# Side-chain substitutions in a minibinder against corrinoid adenosyltransferase

The target is corrinoid adenosyltransferase.

Target sequence: MEVQFEKIKSNSLEKGYIQVYTGNGKGKTTAAIGLAVRAAGAGLRVFFAQFIKGMLYSEIEALERFSELITVRQYGRGCFIDKNPGQEDIEAAHHGLEDIEMIIKFEEYDVIILDEANVAVQCNLITADELLELINEKPFGTELIITGRYARKEILAVADLITEMREVKHYYQNGIQARAGIEK

Starting binder sequence: SFEARIKAEADAIKKEFGVEVEHQAKPEPQIRVKVKKEIFIARFTEDTLQEGKDLIVKALREQ

Here is the predicted structure of the unmutated complex.
Amino acid sequence: MEVQFEKIKSNSLEKGYIQVYTGNGKGKTTAAIGLAVRAAGAGLRVFFAQFIKGMLYSEIEALERFSELITVRQYGRGCFIDKNPGQEDIEAAHHGLEDIEMIIKFEEYDVIILDEANVAVQCNLITADELLELINEKPFGTELIITGRYARKEILAVADLITEMREVKHYYQNGIQARAGIEK
Amino acid sequence: SFEARIKAEADAIKKEFGVEVEHQAKPEPQIRVKVKKEIFIARFTEDTLQEGKDLIVKALREQ
């Protein structure tokens, strides 16, 4: 609980774009994390914001080892998928919006990843207009990645790159359970 | 209140140095300052707010 002080140079991308990873297949969050690691390897600063989930996944623990260049924040409080979020869940998501708005205003990061933001809209934690507002405020030199199934049409319309992960075959239908390090 | 204290210190920095200053109490209490292409960020608790402010001011005076 000590004071932390940072001196940061402005972002270094000549031009940043908007990427959306959506669809029903696996790989959306994994692709975004792969980008975060690649960006950090190039010396870029990454802000990884995860909505919805409050549980630790193996990748979140791994990203802490890159903490000099990758900042990870989780704005979810638990498992709520039914579009009836509690007030505390809504407040957590909106703290995320406020955090990101400040980061955008100051151009602190080269890459901003909004993990599960599409699902946060679908679940009524934030509105599509609130997400669009963040997108419209994106600094010229910042890359913005938005993940999650159920991407809204208006979000897709502003994206420069869209990747749809389609489930072609999945072993879940055969009863295979989630395994540490593979699915979770 | 802690939020009011944070705002008061951020406002004092803005008044003295004429720079872009932002602050928040949640989720992490902090003050951010931008000068040209440099950003100074202090993150603190209720007990370390003054130390955080002093670090920002020191950095600004060294500009």

All structures and binding effects described here are computed predictions rather than measurements.

## 1. Val21Ala/Glu22Ile

Predicted affinity after Val21Ala/Glu22Ile stands level with that of the starting design, which remains the parent. Ile22 keeps glutamate's packing against target Met102 and Phe106 but loses the salt bridge to Lys105, suggesting that this charge pair is dispensable. Binder position 21 only grazes target Phe106 either way.

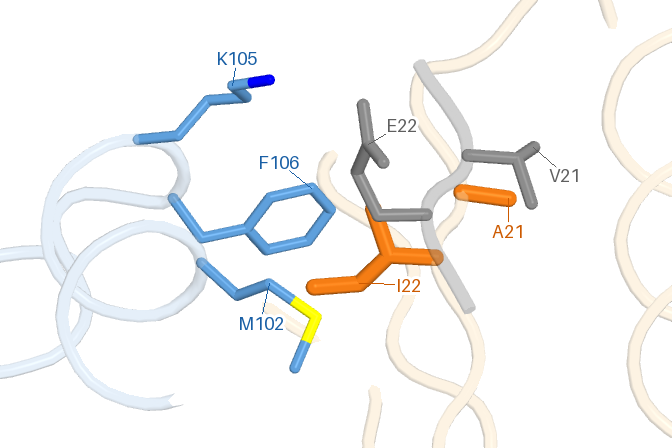
Glu22Ile and Val21Ala beside target Met102, Lys105 and Phe106, with old side chains gray, new ones orange and target residues blue. Throughout, dashed lines are the polar contacts of just the one model drawn; a bond that most other predictions lack is treated as absent in the text.

## 2. Glu9Gln/Ala12Glu/Asp47Glu

Glu9Gln/Ala12Glu/Asp47Glu likely leaves complex formation unaffected, and the parent stays. These positions, in the binder's first helix and a loop, make no lasting target contact. Binder Glu28 loses its salt bridge to target Arg73 without apparent cost.

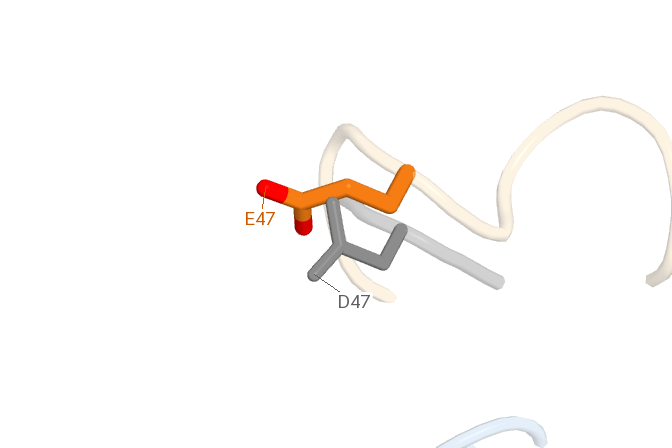
Asp47Glu, with no target residue close enough to draw.

## 3. Pro27Tyr/Arg32Lys

Once Pro27Tyr/Arg32Lys is in the sequence, affinity is expected to be much higher, and this variant becomes the parent. In a binder loop, Tyr27 lies against target His95, whereas proline also touched Asp99. On the second strand, Lys32 preserves arginine's salt bridge to target Glu108 and its packing on Met102 and Phe106. Binder Lys34 gains a hydrogen bond to the target Phe106 backbone. An aromatic ring may suit His95, but neither substitution is tested alone.

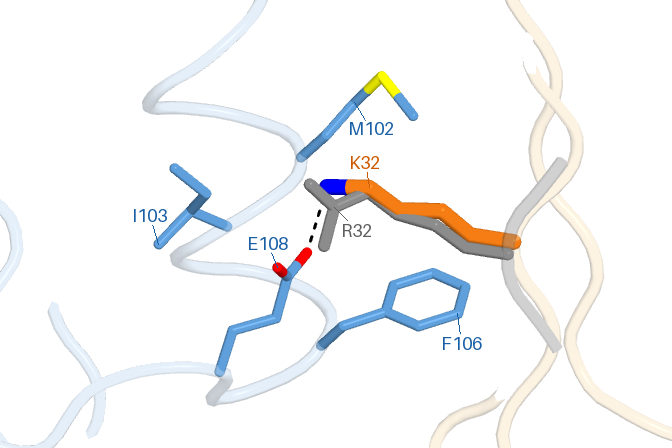
Arg32Lys among target Met102, Ile103, Phe106 and Glu108.

## 4. Lys32Ala/Lys37Arg

With Lys32Ala/Lys37Arg in place, predicted binding is far weaker than for the parent, and no reliable complex emerges. Alanine can neither pair with target Glu108 nor reach across Met102 and Phe106. This seems the likelier cause, since binder Lys37 bonds to target Ser10 through its backbone, which arginine shares.

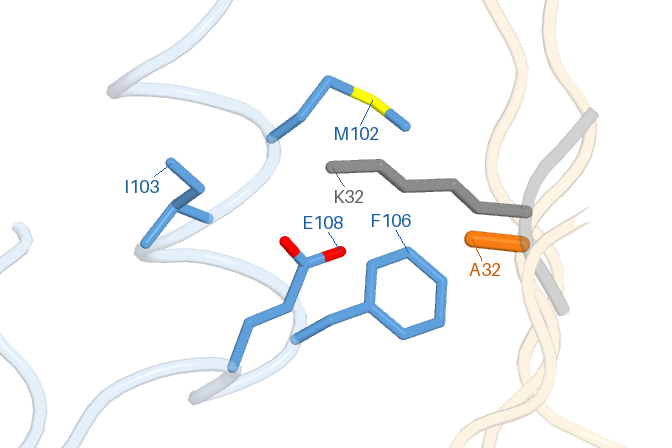
Lys32Ala near target Met102, Ile103, Phe106 and Glu108.

## 5. Glu22Val/Glu28Val/Glu51Arg

Computed affinity after Glu22Val/Glu28Val/Glu51Arg falls below the parent's. The valines remove salt bridges to target Lys105 and Arg73, and Arg51, in the binder's second helix, largely loses contact with target Val3. Each bridge has been lost before without penalty, so the cost may be cumulative or lie at position 51.

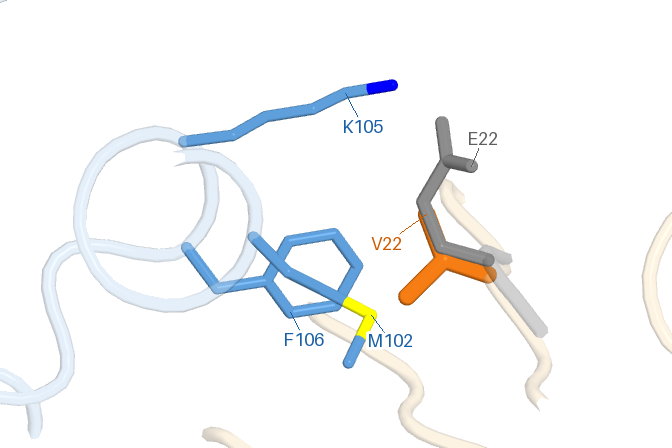
Glu22Val beside target Met102, Lys105 and Phe106.

## 6. Lys32Leu/Ala42Asp

Lys32Leu/Ala42Asp likely disfavors complex formation strongly, leaving no trustworthy binding mode. Leucine is hydrophobic but cannot replace the salt bridge to target Glu108. Asp42 puts a charge on the binder's third strand, where alanine brushed target Gln4 and Phe5. Either could be responsible.

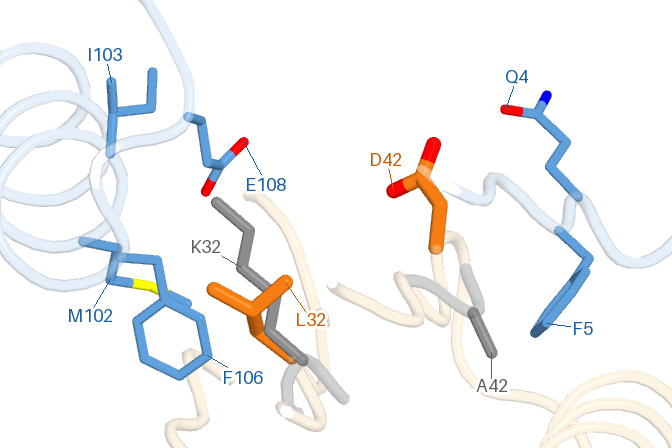
Ala42Asp and Lys32Leu laid onto the parent's pose, near target Gln4, Phe5, Met102, Phe106 and Glu108.

## 7. Ile39Glu/Ala42Tyr

Once Ile39Glu/Ala42Tyr is introduced, expected affinity is much lower, and the binder cannot be placed with confidence. Binder Ile39 pairs its backbone with target Ile8 and nestles against Ile8, Phe106 and Glu108. Glutamate would bring a negative charge into this largely nonpolar site beside another acid, while Tyr42 may crowd the paired strands.

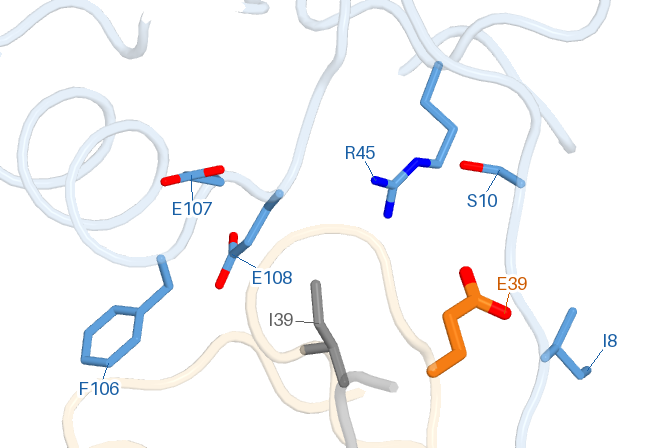
Ile39Glu among target Ile8, Ser10, Arg45, Phe106, Glu107 and Glu108.

## 8. Lys26Tyr/Ala59Leu

With Lys26Tyr/Ala59Leu in place, modelled binding is weaker than for the parent. Tyr26 rests on target His95, where lysine only skimmed Glu91, and Leu59 packs against target Phe5 more fully than alanine. These added contacts do not explain the decline.

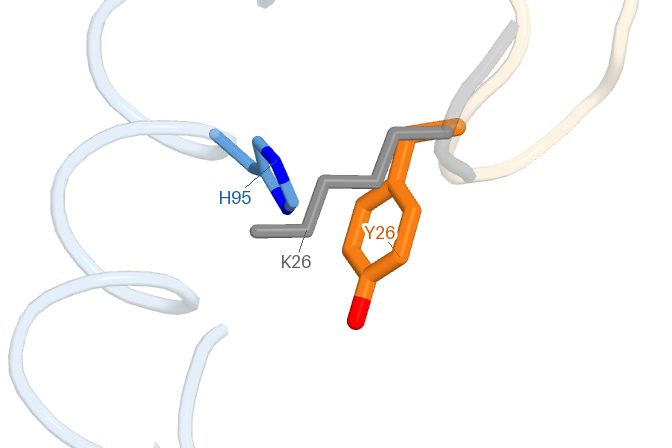
Lys26Tyr near target His95, with the parent laid onto the new pose.

## 9. Phe40Lys/Glu51Leu

Predicted affinity after Phe40Lys/Glu51Leu stands far below the parent's. Phe40, on the binder's third strand, covers target Phe5 and Lys7, whereas lysine retains only Phe5 and brings a like charge near Lys7. Leu51 still meets target Val3, so the lost ring is the more plausible cause.

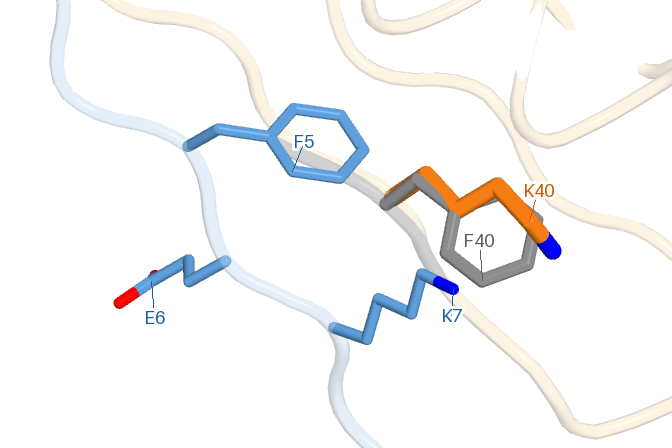
Phe40Lys beside target Phe5, Glu6 and Lys7.

## 10. Ile41Met/Thr48Lys

Ile41Met/Thr48Lys likely disfavors complex formation. Met41 keeps the backbone bond to target Glu6 and adds packing on Glu6 and Ile8. Lys48 reaches target Glu2 and Val3, while binder Glu51 loses Val3. The contacts offer no clear explanation, although methionine favors strand geometry less than isoleucine does.

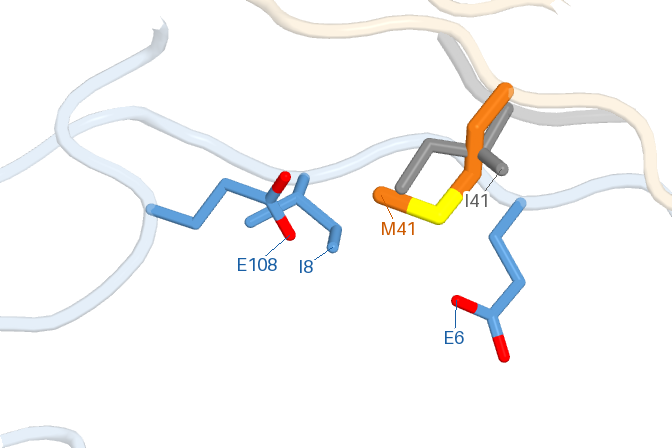
Ile41Met near target Glu6, Ile8 and Glu108.

## 11. Lys26His/Lys37Arg

Once Lys26His/Lys37Arg is present, affinity is expected to be essentially unchanged, so the parent is retained. His26 packs on target His95, and Arg37 adds a hydrogen bond to the target Ser10 backbone. This tolerance of Arg37 points to Lys32Ala as the liability in variant 4.

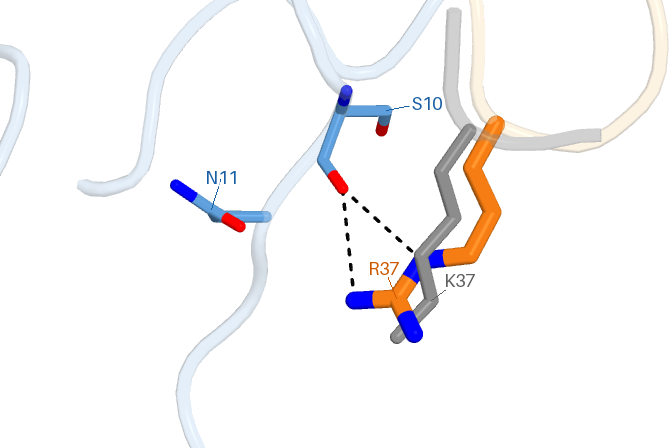
Lys37Arg beside target Ser10 and Asn11.

## 12. Glu20Gln/Glu22Gln

With Glu20Gln/Glu22Gln in place, predicted binding is stronger, and this variant becomes the parent. On the binder's first strand, Gln20 settles against target Phe106, which glutamate scarcely reached. Gln22 exchanges the Lys105 salt bridge for a hydrogen bond to the target Met102 backbone, and packs on Met102 and Phe106. Neutral amides may suit this hydrophobic patch while retaining the ability to donate hydrogen bonds.

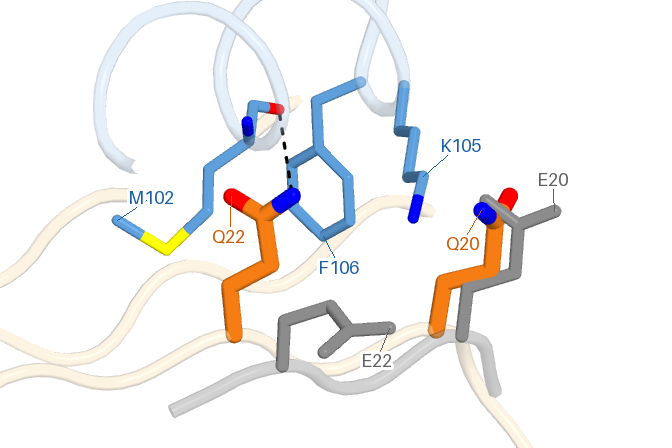
Glu22Gln and Glu20Gln beside target Met102, Lys105 and Phe106.

## 13. Lys34Arg/Phe40Asp/Ile41Glu

Computed affinity after Lys34Arg/Phe40Asp/Ile41Glu lies far below the parent's, with no dependable complex. Binder Lys34 had engaged target Phe106 and Glu107, and arginine at least preserves its charge. The acids seem more disruptive: Asp40 removes the ring covering target Phe5, and Glu41 would sit near the like charge of target Glu6.

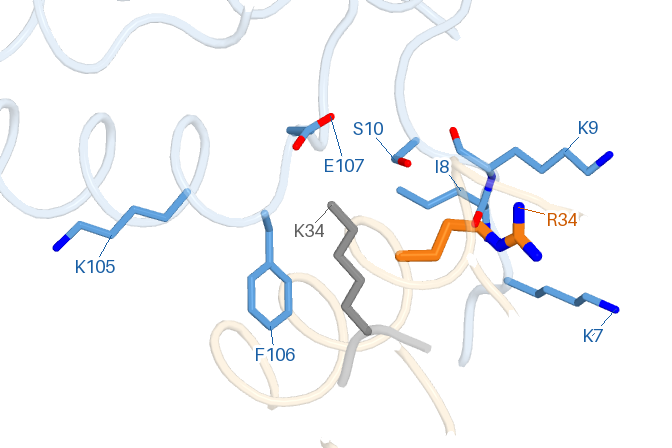
Lys34Arg laid onto the parent's pose, near target Lys7 to Ser10 and Lys105 to Glu107.

## 14. Glu28Arg/Lys37Glu/Leu55Arg

Glu28Arg/Lys37Glu/Leu55Arg likely disfavors complex formation strongly. The binder shifts, with Arg28 pairing with target Glu68 where glutamate had paired with Arg73. Glu37 keeps its backbone bond to target Ser10, but Arg55 loses target Val3, and binder Gln20 and Gln22 give up contacts with target Phe106 and Met102, respectively. Repulsion from Arg73 may contribute to the displacement.

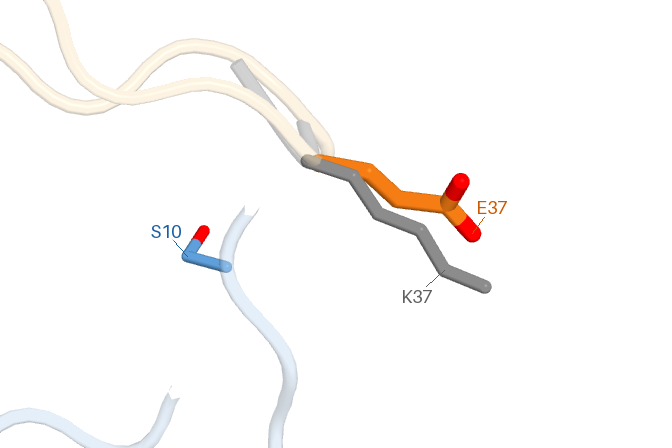
Lys37Glu near target Ser10, with the parent laid onto the new pose.

## 15. His23Tyr/Gln24Lys/Lys32Arg

Once His23Tyr/Gln24Lys/Lys32Arg is in the sequence, expected affinity is higher, making this variant the parent. Where glutamine made only glancing contact, Lys24 forms a salt bridge with target Asp99, hydrogen-bonds to His95 and packs on Met102. Arg32 maintains the bridge to target Glu108, and Tyr23, like histidine, hardly meets the target. Lys24 is a plausible, though untested, source of the gain.

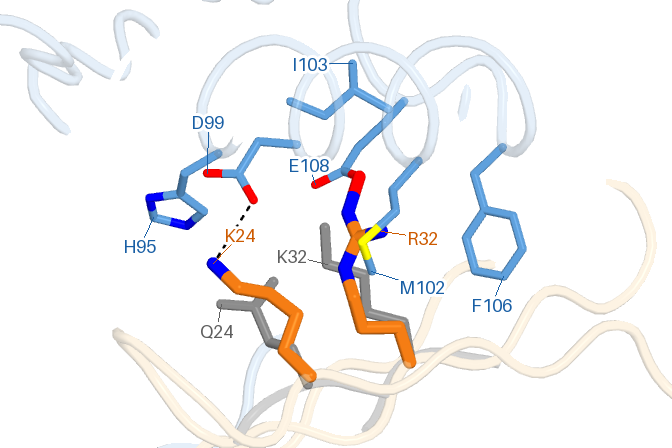
Lys32Arg and Gln24Lys among target His95, Asp99, Met102, Ile103, Phe106 and Glu108.

## 16. Arg32Phe/Phe40Trp

With Arg32Phe/Phe40Trp in place, modelled binding is far weaker than for the parent. Trp40 still covers target Phe5 and Lys7, but the binder moves, and Phe32 loses target Met102 and Glu108. As with alanine and leucine, the missing positive charge at position 32 is a likely cause.

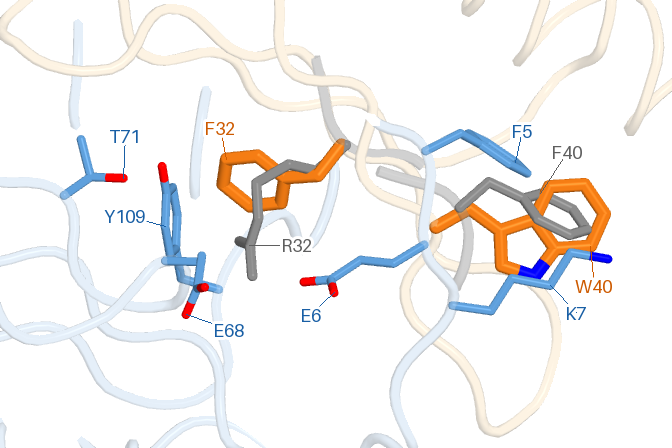
Phe40Trp and Arg32Phe near target Phe5, Lys7, Glu68, Thr71 and Tyr109, with the parent laid onto the new pose.

## 17. Val21Ser/Phe44Leu

Predicted affinity after Val21Ser/Phe44Leu stands below the parent's. Positions 21 and 44 remain marginal contacts of target Phe106 and Val3, respectively, while binder Lys24 loses its hydrogen bond to target His95. The effect may be indirect, through the binder's own packing.

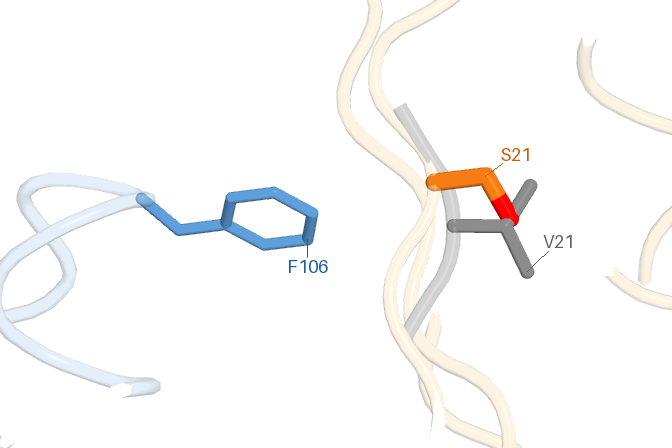
Val21Ser near target Phe106.

## 18. Ile39Val/Leu55Tyr

Ile39Val/Leu55Tyr likely disfavors complex formation, and the parent is kept. Val39 preserves isoleucine's contacts with target Ile8, Phe106 and Glu108. Tyr55 packs on target Phe5 as leucine did, but binder Phe40 loses that contact, perhaps crowded out by the larger side chain.

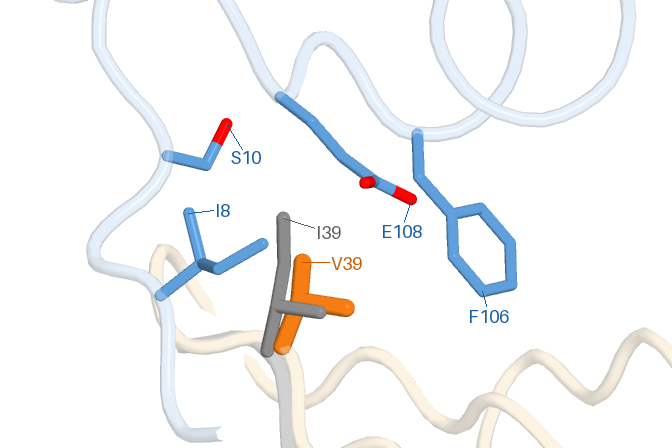
Ile39Val among target Ile8, Ser10, Phe106 and Glu108.

## What the predictions favor

The best design is variant 15, predicted to bind far more strongly than the starting design and modelled with a confident interface. It carries Glu20Gln/Glu22Gln/His23Tyr/Gln24Lys/Pro27Tyr, with position 32 restored to arginine.

Final binder sequence: SFEARIKAEADAIKKEFGVQVQYKAKYEPQIRVKVKKEIFIARFTEDTLQEGKDLIVKALREQ

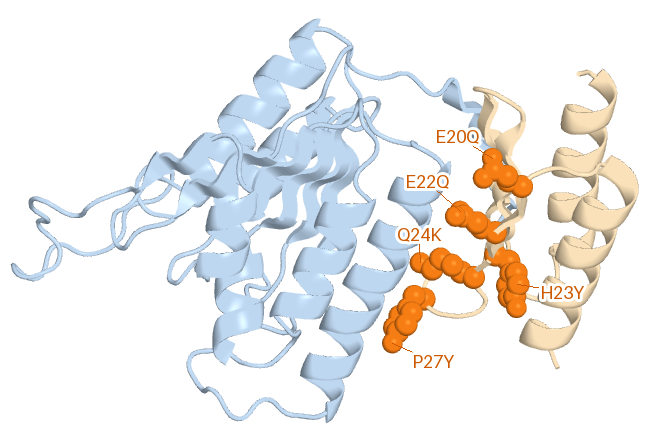
The final complex, with the target pale blue, the binder pale orange and side chains differing from the start shown as orange spheres.

The predictions favor a binder that pairs with the target's N-terminal strand while covering a neighboring helix. Binder residues 37, 39, 41 and 43 form backbone bonds to target Ser10, Ile8, Glu6 and Gln4. Along this strand, the preferred side chains are isoleucine at 39 and 41, phenylalanine at 40 and a small alanine at 42, with Leu55 joining Phe40 against target Phe5.

Against the target helix, the models favor neutral amides at binder positions 20 and 22 over Met102 and Phe106, lysine at 24 opposite Asp99, and tyrosine at 27 on His95. Position 32 appears to need a long, positively charged side chain, lysine or arginine, to reach target Glu108.

The changes to avoid are removing that charge, introducing charges at binder positions 39 to 42, and possibly placing a positive residue at 28 opposite target Arg73. Extra contacts do not reliably improve predicted binding. Because every variant combines substitutions, these individual preferences remain inferences.